# Designing a minibinder for the copper chaperone CopZ

The target is CopZ from Chloroflexota, a member of a family of small proteins that ferry copper within cells.

Target sequence: MMTKKRFQVQGMHCVGCAMTIDGALEDLPGVKSASANYARQIVDVEYDETRLTEAQIIAAVEQAGYKAAVSR

The starting binder, 90 residues long: SRVVAELERNIVAFRARMRSLVAREEALRKDISEESELARRARRTERRSESLVKYTREAVRQGKPEEALAFFKEEAPIIVAEMEDIIANQ

In silico complex, binder last:
């Protein structure tokens, strides 16, 4: 089941940061797309929630060097 | 501004180059599974090319045209070279 969720990301200050986060998330199994917005400090992720959890998405962003949380 | 005009000229040239490279990669790929490592690299590289254009244009809208141009000039050749390498390994 594909879902789209928004995550808050801290430390994404530039174009290169946005591209790094997009790439790290797109490398995860089950991710269809990732679209960071460095001005708003968010990333929108479309993914298969039967294959990937929010925690795994957060972990991938954190492994790339940023802090992430589910956006409310 | 001169910086924004230069960025847009660079974007036009880059998109034309990438369209040509993608067409070549797609023609060669007819003999390779969509799930191959080379096919995955090609899709990722094409997405990175689209992201580069999108994010550098956004940086201009945020009042950072010099940063946008500098980053574009650094990254665009890397992305082109990645697609050229994929083609060469077909």
């Amino acid at each position: 089941m594909m879902t789209k969720k928004r995550f808050q990301v801290q430390g994404m200050h530039c174009v290169g940061c946005a591209m790094t986060i997009d790439g790290a998330l797109e490398d995860l199994p089950g991710v269809k797309s990732a679209s960071a917005n460095y001005a708003r400090q968010i990333v929108d992720v479309e993914y298969d929630e039967t294959r990937l959890t929010e925690a795994q998405i957060i972990a991938a962003v954190e492994q790339a060097g940023y802090k992430a949380a589910v956006s409310r | 501004s001169r910086v924004v005009a230069e960025l847009e000229r660079n974007i036009v040239a880059f998109r034309a180059r990438m369209r040509s490279l993608v067409a070549r990669e797609e023609a060669l790929r007819k003999d390779i599974s969509e799930e191959s490592e080379l096919a995955r690299r090609a899709r990722r590289t094409e997405r990175r090319s689209e992201s580069l254009v999108k994010y550098t244009r956004e940086a201009v809208r945020q009042g950072k045209p010099e940063e946008a141009l500098a980053f574009f000039k650094e990254e665009a050749p890397i992305i082109v070279a990645e697609m050229e390498d994929i083609i060469a390994n077909q």

The site spans the target's loop residues His13 and Cys14, a helical stretch from Val15 to Asp27, strand residues Ala34 to Asn37, and the helical Tyr38 and Ala39. Below, residues numbered under 40 are the target's, and all higher numbers are the binder's.

Nothing was tested at the bench: every structure and every effect on binding is a model's prediction. Each mutant is compared with the parent sequence, meaning the best design so far.

## 1. R48E

Problem: Arg48, in the binder's second helix, rests against the target's Met19. What does reversing its charge with R48E do?

Solution: The mutation is expected to reduce affinity, so the parent stays. The mutant has no reliable placement on the target. Glutamate may be repelled by the site's acidic Asp22, Glu26 and Asp27.

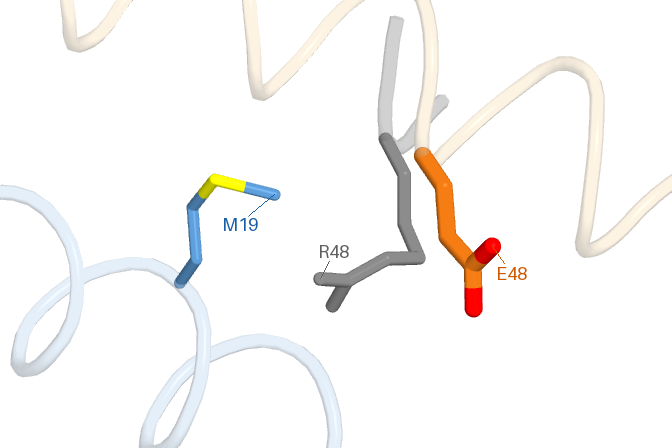
R48E near Met19, with the old side chain gray, the new one orange and the target blue. The close-ups each come from a single predicted structure, whose polar contacts are dashed; the description keeps to bonds found in a majority of the models.

## 2. S51K, A59F, E74K

Problem: In helix 2, Ser51 touches Met19, while Ala59 grazes Val15 and Tyr38. Glu74, in helix 3, has no stable contact. How do S51K, A59F and E74K fare together?

Solution: This is a far better predicted binder and becomes the parent sequence. Lys51 forms salt bridges with Asp22 and Glu26 and hydrogen-bonds to the Ala34 backbone. Phe59 lies against Cys14, Val15 and Tyr38, while Lys74 stays out of the interface. Arg48 leaves Met19, and Gln62 leaves Ala39. Charge pairing and added nonpolar contact probably both help, but this mutant cannot separate them.

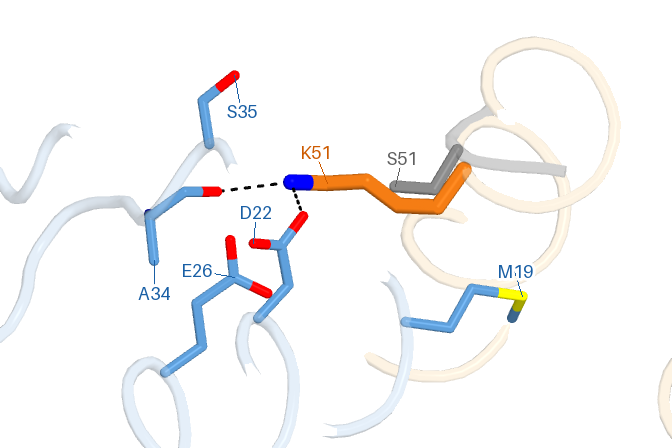
S51K with Met19, Asp22, Glu26, Ala34 and Ser35.

## 3. F71E

Problem: From helix 3, Phe71 covers Val15, Gly16 and Met19. What happens when F71E trades its ring for an acid?

Solution: Predicted affinity is about unchanged, and the parent is kept. Glu71 touches only Val15, while Phe59 gains contact with His13. That gain may offset the loss, though the contacts give no firm explanation.

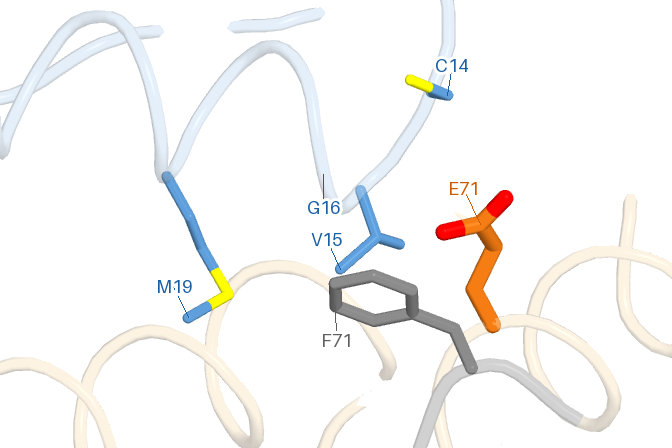
F71E beside Cys14, Val15, Gly16 and Met19.

## 4. R44K, K51L, E58V

Problem: Along helix 2, Arg44 pairs with Asp27, Lys51 engages Asp22, Glu26 and Ala34, and Glu58 has no lasting partner. What follows from R44K, K51L and E58V?

Solution: The trio is expected to reduce affinity sharply and is discarded. No dependable complex emerges. Leucine cannot form the salt bridges of Lys51, making K51L a likely cause, although the other mutations may contribute.

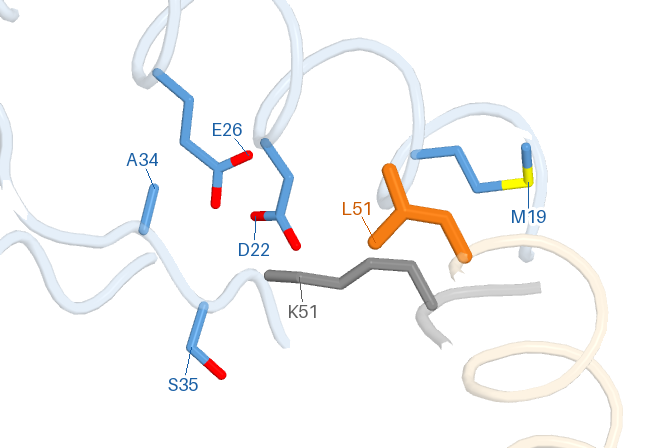
K51L with Met19, Asp22, Glu26, Ala34 and Ser35.

## 5. L52Y, E58K, F71Q

Problem: Leu52 of helix 2 meets Met19, Glu58 has no regular contact, and Phe71 covers Val15, Gly16 and Met19. How does the binder respond to L52Y, E58K and F71Q?

Solution: It becomes a much poorer predicted binder, and the parent stands. Its position on the target is uncertain. Tyrosine may be too bulky beside Met19, but its effect is not isolated.

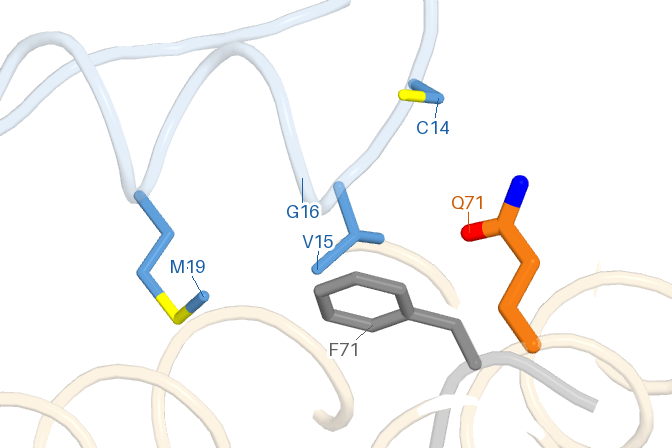
F71Q near Cys14, Val15, Gly16 and Met19.

## 6. Q62L

Problem: Gln62, late in helix 2, leans on Tyr38. What does the nonpolar side chain of Q62L do here?

Solution: It is expected to enhance affinity, and Q62L joins the parent sequence. Leu62 keeps Tyr38 and also reaches Ala39. An aromatic ring and a methyl group probably suit leucine better than a polar amide.

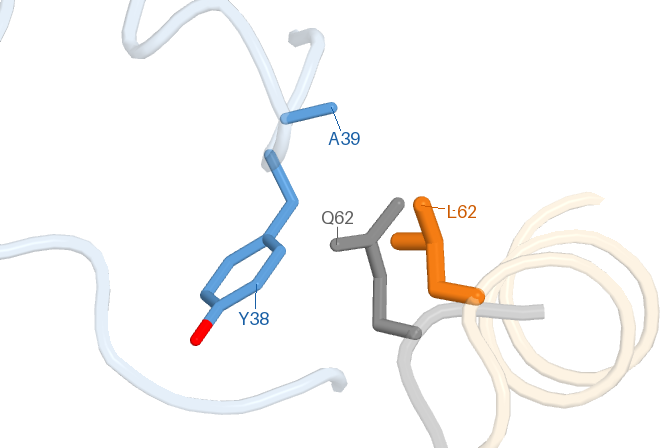
Q62L beside Tyr38 and Ala39.

## 7. R47L, F59Y, L62F

Problem: Arg47 of helix 2 forms a salt bridge with Glu26. Phe59 contacts Cys14, Val15 and Tyr38, and Leu62 contacts Tyr38 and Ala39. What is the effect of R47L, F59Y and L62F?

Solution: The result is a poorer predicted binder, which is set aside. Leu47 touches Glu26 but cannot pair with its charge. Tyr59 hydrogen-bonds to the His13 backbone and loses Tyr38, Phe62 loses Ala39, and Tyr55 no longer nestles against Ala36. These losses seem to outweigh the new bond.

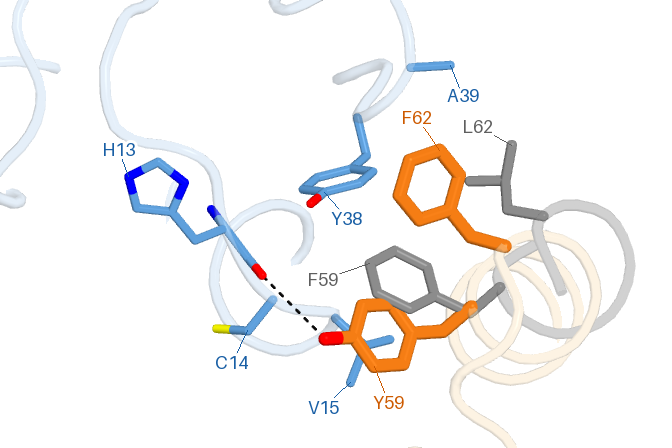
F59Y and L62F with His13, Cys14, Val15, Tyr38 and Ala39.

## 8. L52A, T56S, L62Q

Problem: In helix 2, Leu52 sits against Met19, Thr56 brushes Val15, and Leu62 spans Tyr38 and Ala39. Where do L52A, T56S and L62Q lead?

Solution: Predicted affinity falls steeply, so the parent remains. Ala52 hardly reaches Met19, Ser56 still skims Val15, and Gln62 loses Ala39. Lys51 also slips off Met19, and Tyr55 fits less closely against Asp22 and Ala36. Beyond undoing Q62L, the smaller side chains probably loosen the center of the interface.

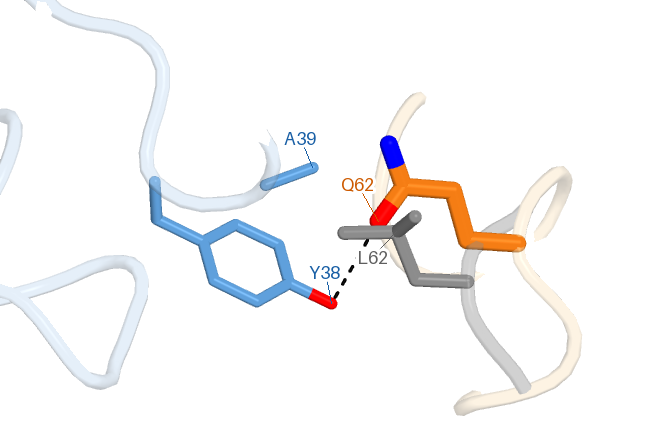
L62Q next to Tyr38 and Ala39.

## 9. Y55I

Problem: Midway along helix 2, Tyr55 lies against Ala18, Met19, Asp22 and Ala36, hydrogen-bonding to Asp22 and the Ala36 backbone. What does Y55I do?

Solution: This mutation is expected to reduce affinity greatly and is not kept. The binder shifts, Ile55 touches only Ala18, and Lys51 loses Met19. Isoleucine lacks the reach and hydroxyl group that appear to let tyrosine link the target's helix and strand.

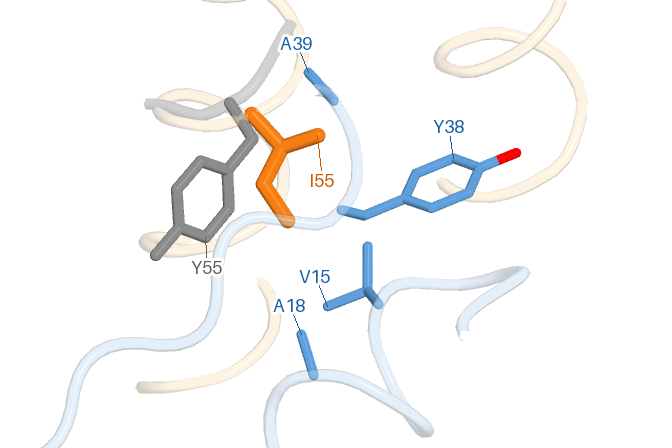
Y55I with Val15, Ala18, Tyr38 and Ala39, the old binder overlaid on the new pose.

## 10. T56R

Problem: Thr56 makes only glancing contact with Val15. How does the long, charged side chain of T56R fare?

Solution: The mutant is a far poorer predicted binder and is dropped. It cannot be placed with confidence. Arginine may crowd this spot or bring charge too near nonpolar Val15, so light contact need not mean spare room.

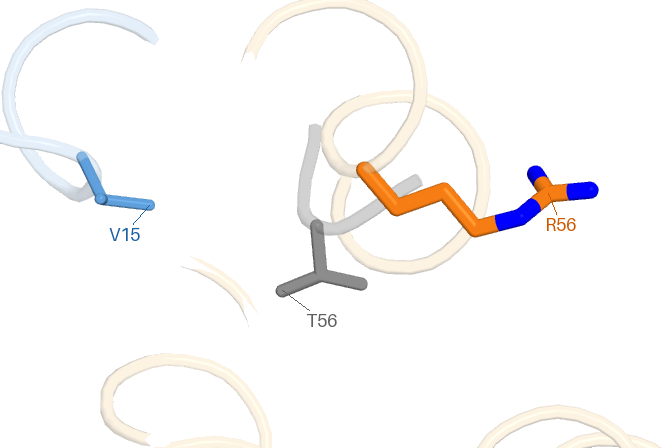
T56R near Val15.

## 11. F59A

Problem: The Phe59 ring rests on Cys14, Val15 and Tyr38. What happens when F59A restores the original alanine?

Solution: The reversion is expected to reduce affinity, and Phe59 stays. Ala59 loses Cys14 and scarcely reaches Val15 or Tyr38. This single mutation suggests that the ring supplied part of the gain in mutant 2 by covering this patch.

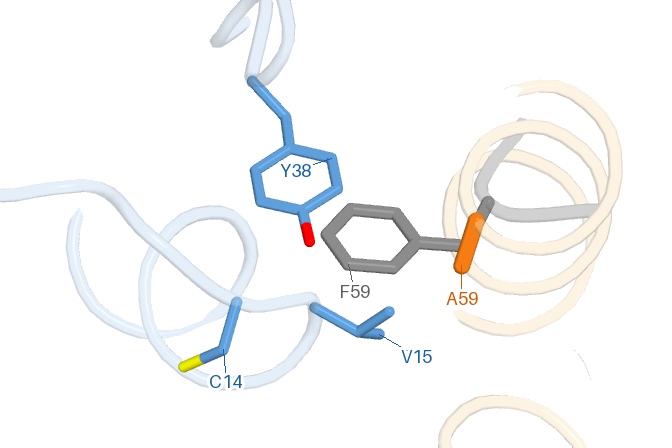
F59A with Cys14, Val15 and Tyr38.

## 12. R47F, K54Q, Y55E

Problem: On helix 2, Arg47 pairs with Glu26, Lys54 hydrogen-bonds to Ser35, and Tyr55 links Asp22 with Ala36. What comes of R47F, K54Q and Y55E?

Solution: A much poorer predicted binder results, leaving the parent in place. No trustworthy arrangement is found. Removing two positive charges and placing an acid near Asp22 plausibly works against this acidic surface, though the blame cannot be divided.

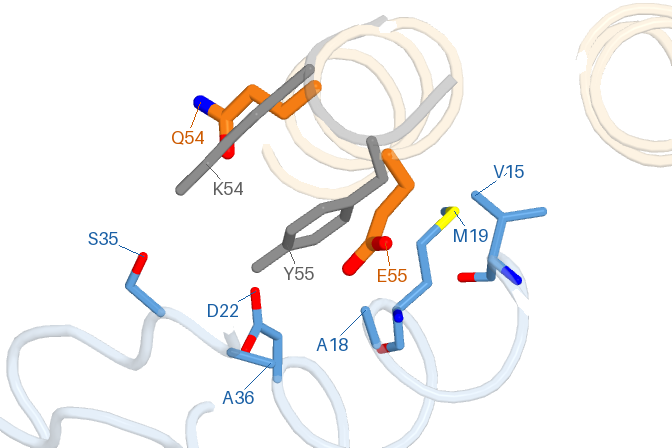
Y55E and K54Q overlaid on the earlier pose, near Met19, Asp22, Ser35 and Ala36.

## 13. E58K, F59Y, F71Q

Problem: Glu58 now skims Asn37 and Tyr38. Phe59 contacts Cys14, Val15 and Tyr38, while Phe71 covers Val15, Gly16 and Met19. How do E58K, F59Y and F71Q perform?

Solution: They are expected to reduce affinity and are not adopted. Lys58 grazes Asn37, and Tyr59 keeps only Tyr38. Gln71 touches Cys14 and Val15, hydrogen-bonding to Tyr38 and the Val15 backbone. Arg48 gains Met19 and a bond to Thr20, but Lys54 loses Ser35 and Leu62 loses Tyr38. The new polar contacts apparently do not repay the disturbed fit.

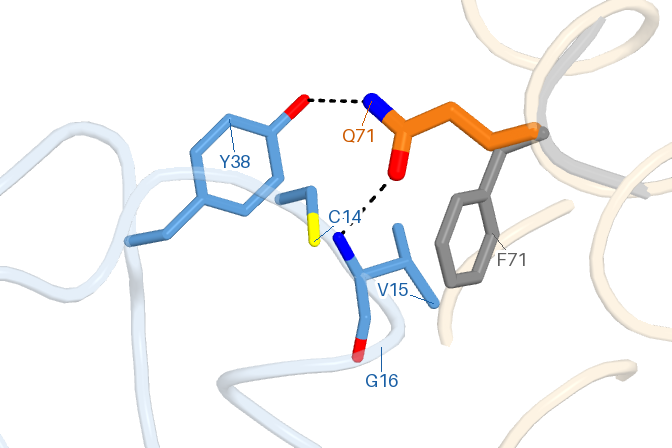
F71Q with Cys14, Val15, Gly16 and Tyr38, the old binder overlaid on the new pose.

## 14. L52F, E58D, F71L

Problem: Leu52 and Phe71 both contact Met19, with Phe71 also on Val15 and Gly16, and Glu58 brushes Asn37 and Tyr38. L52F, E58D and F71L each keep their chemical class; what is their effect?

Solution: The mutant is a far poorer predicted binder, so the parent is retained. Its docking is unresolved. As in mutant 5, a ring at position 52 may crowd Met19, but both mutants also alter positions 58 and 71.

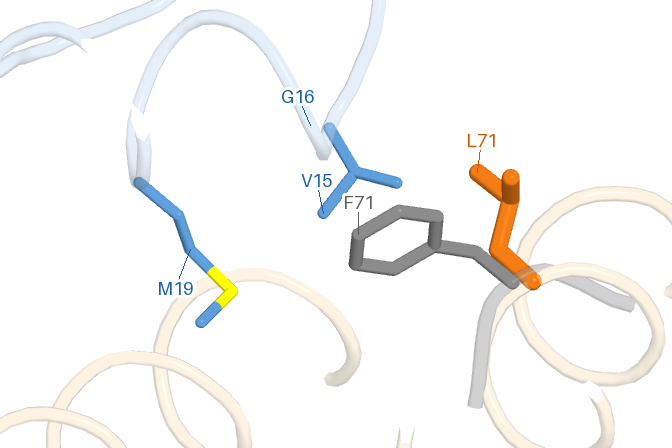
F71L overlaid on the earlier pose, beside Val15, Gly16 and Met19.

## 15. Y55N, F59L, E67N

Problem: Tyr55 bonds to Asp22 and Ala36, Phe59 covers Cys14, Val15 and Tyr38, and Glu67 of helix 3 lightly touches His13, Cys14 and Val15. What do Y55N, F59L and E67N bring?

Solution: They are expected to reduce affinity markedly and are left behind. No reliable binding mode appears. Losing both rings probably removes much of the contact surface, consistent with Y55I and F59A.

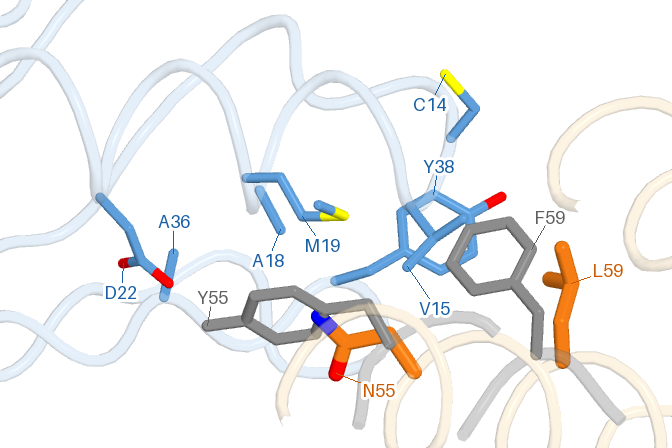
Y55N and F59L with Cys14, Val15, Ala18, Met19, Asp22, Ala36 and Tyr38.

## 16. F71N

Problem: Phe71 lies over Val15, Gly16 and Met19. How does the small amide of F71N compare?

Solution: It gives a much poorer predicted binder, and Phe71 is kept. Asn71 touches Val15 and hydrogen-bonds to Tyr38. Arg48 and Glu75 gain Met19 and Tyr55 gains Val15, but Phe59 loses Cys14 and Val15, and Leu62 loses Tyr38. Since F71E was tolerated in an earlier parent, this rearrangement is a likelier cause than loss of the ring alone.

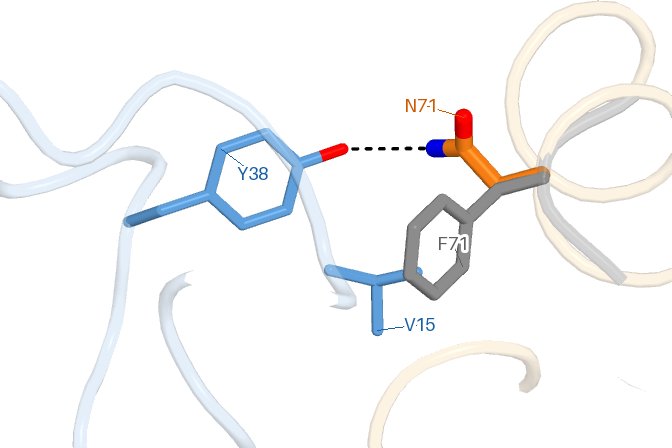
F71N with Val15 and Tyr38, the old binder overlaid on the new pose.

## 17. R47E

Problem: Arg47 lies along Glu26 and pairs with its charge. What does R47E do?

Solution: The reversal is expected to reduce affinity severely and is rejected. The binder moves, bringing Arg44, Glu47 and Arg48 onto Met19. The salt bridges from Arg44 to Asp27 and from Lys51 to Glu26 disappear too. Repulsion between Glu47 and Glu26 probably drives the shift.

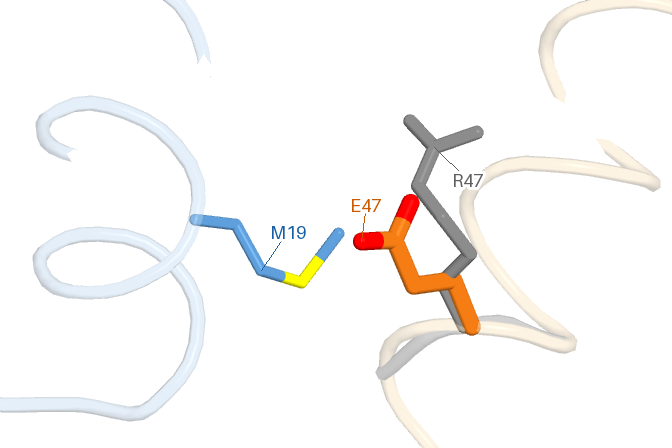
R47E near Met19, the old binder overlaid on the new pose.

## 18. V53I, Y55K, F59L

Problem: Val53 of helix 2 has no steady partner, Tyr55 bonds to Asp22 and Ala36, and Phe59 rests on Cys14, Val15 and Tyr38. How do V53I, Y55K and F59L fare?

Solution: This is a far poorer predicted binder, and the parent carries on. Lys55 touches Val15, Ala18 and Met19, forms a salt bridge with Asp22 and bonds to the Ala36 backbone. Ile53 stays clear of the target, Leu59 loses Cys14, and Lys54 loses Ser35. The contacts hardly explain so large a drop; perhaps flexible chains fill the space less well than rings.

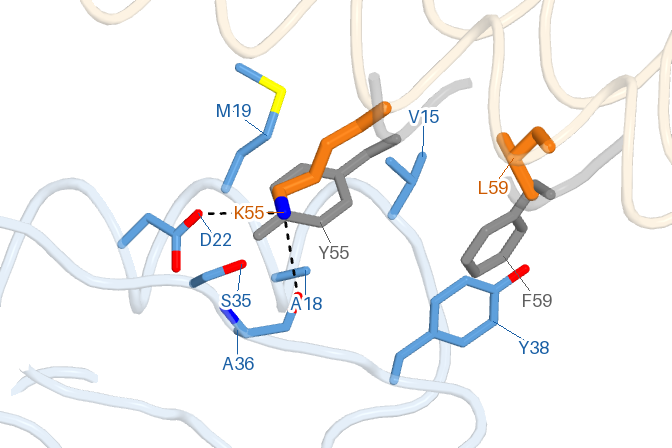
Y55K and F59L with Val15, Ala18, Met19, Asp22, Ser35, Ala36 and Tyr38.

## 19. K51R, E58M, L62D

Problem: Lys51 crosses Met19 to engage Asp22, Glu26 and Ala34. Glu58 grazes Asn37 and Tyr38, and Leu62 meets Tyr38 and Ala39. What results from K51R, E58M and L62D?

Solution: The combination is expected to reduce affinity substantially and is not retained. The complex is too uncertain to read. Aspartate probably suits the nonpolar patch at position 62 badly, and arginine may not fit where lysine does, but neither is tested alone.

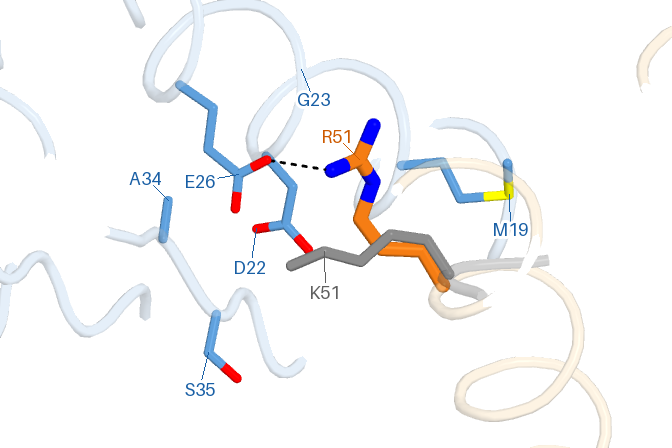
K51R with Met19, Asp22, Gly23, Glu26, Ala34 and Ser35.

## What CopZ wants from a binder

The best design is mutant 6, carrying S51K, A59F, Q62L and E74K. It is a far better predicted binder than the start, with a confidently modelled interface.

Its sequence: SRVVAELERNIVAFRARMRSLVAREEALRKDISEESELARRARRTERRSEKLVKYTREFVRLGKPEEALAFFKKEAPIIVAEMEDIIANQ

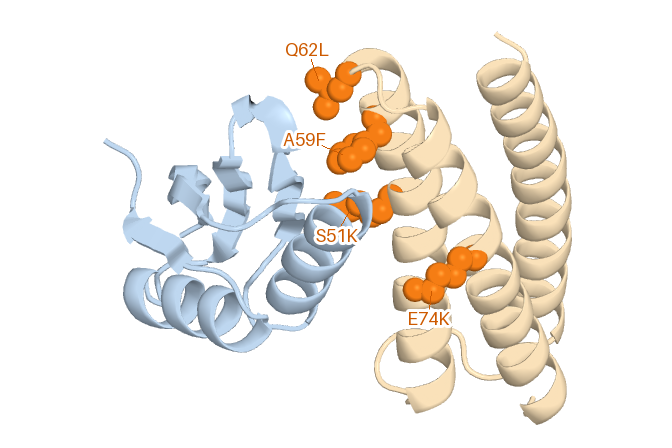
The final complex, with the target pale blue, the binder pale orange and side chains that differ from the start as orange spheres.

The predictions favor a helix that presents positive charges to the target's acids: Arg44 to Asp27, Arg47 to Glu26, and Lys51 to Asp22 and Glu26. At the center they favor Tyr55, whose ring lies against Ala18 and Met19 while it hydrogen-bonds to Asp22 and Ala36. Beside it, Leu52 meets Met19 and Lys54 bonds to Ser35.

Farther along, nonpolar side chains are preferred: Phe59 over Cys14, Val15 and Tyr38, and Leu62 over Tyr38 and Ala39. The binder's loop residue Lys64 adds a hydrogen bond to Tyr38. Phe71 covers Val15, Gly16 and Met19, although glutamate was tolerated there in an earlier parent.

The predictions argue against acids at positions 47 and 48, replacing Tyr55, arginine at 56, alanine at 59 and asparagine at 71. Resizing Leu52 also looks unfavorable, though it was only tried alongside other mutations. A new hydrogen bond or salt bridge seems to offer little when it comes at the cost of the surrounding fit.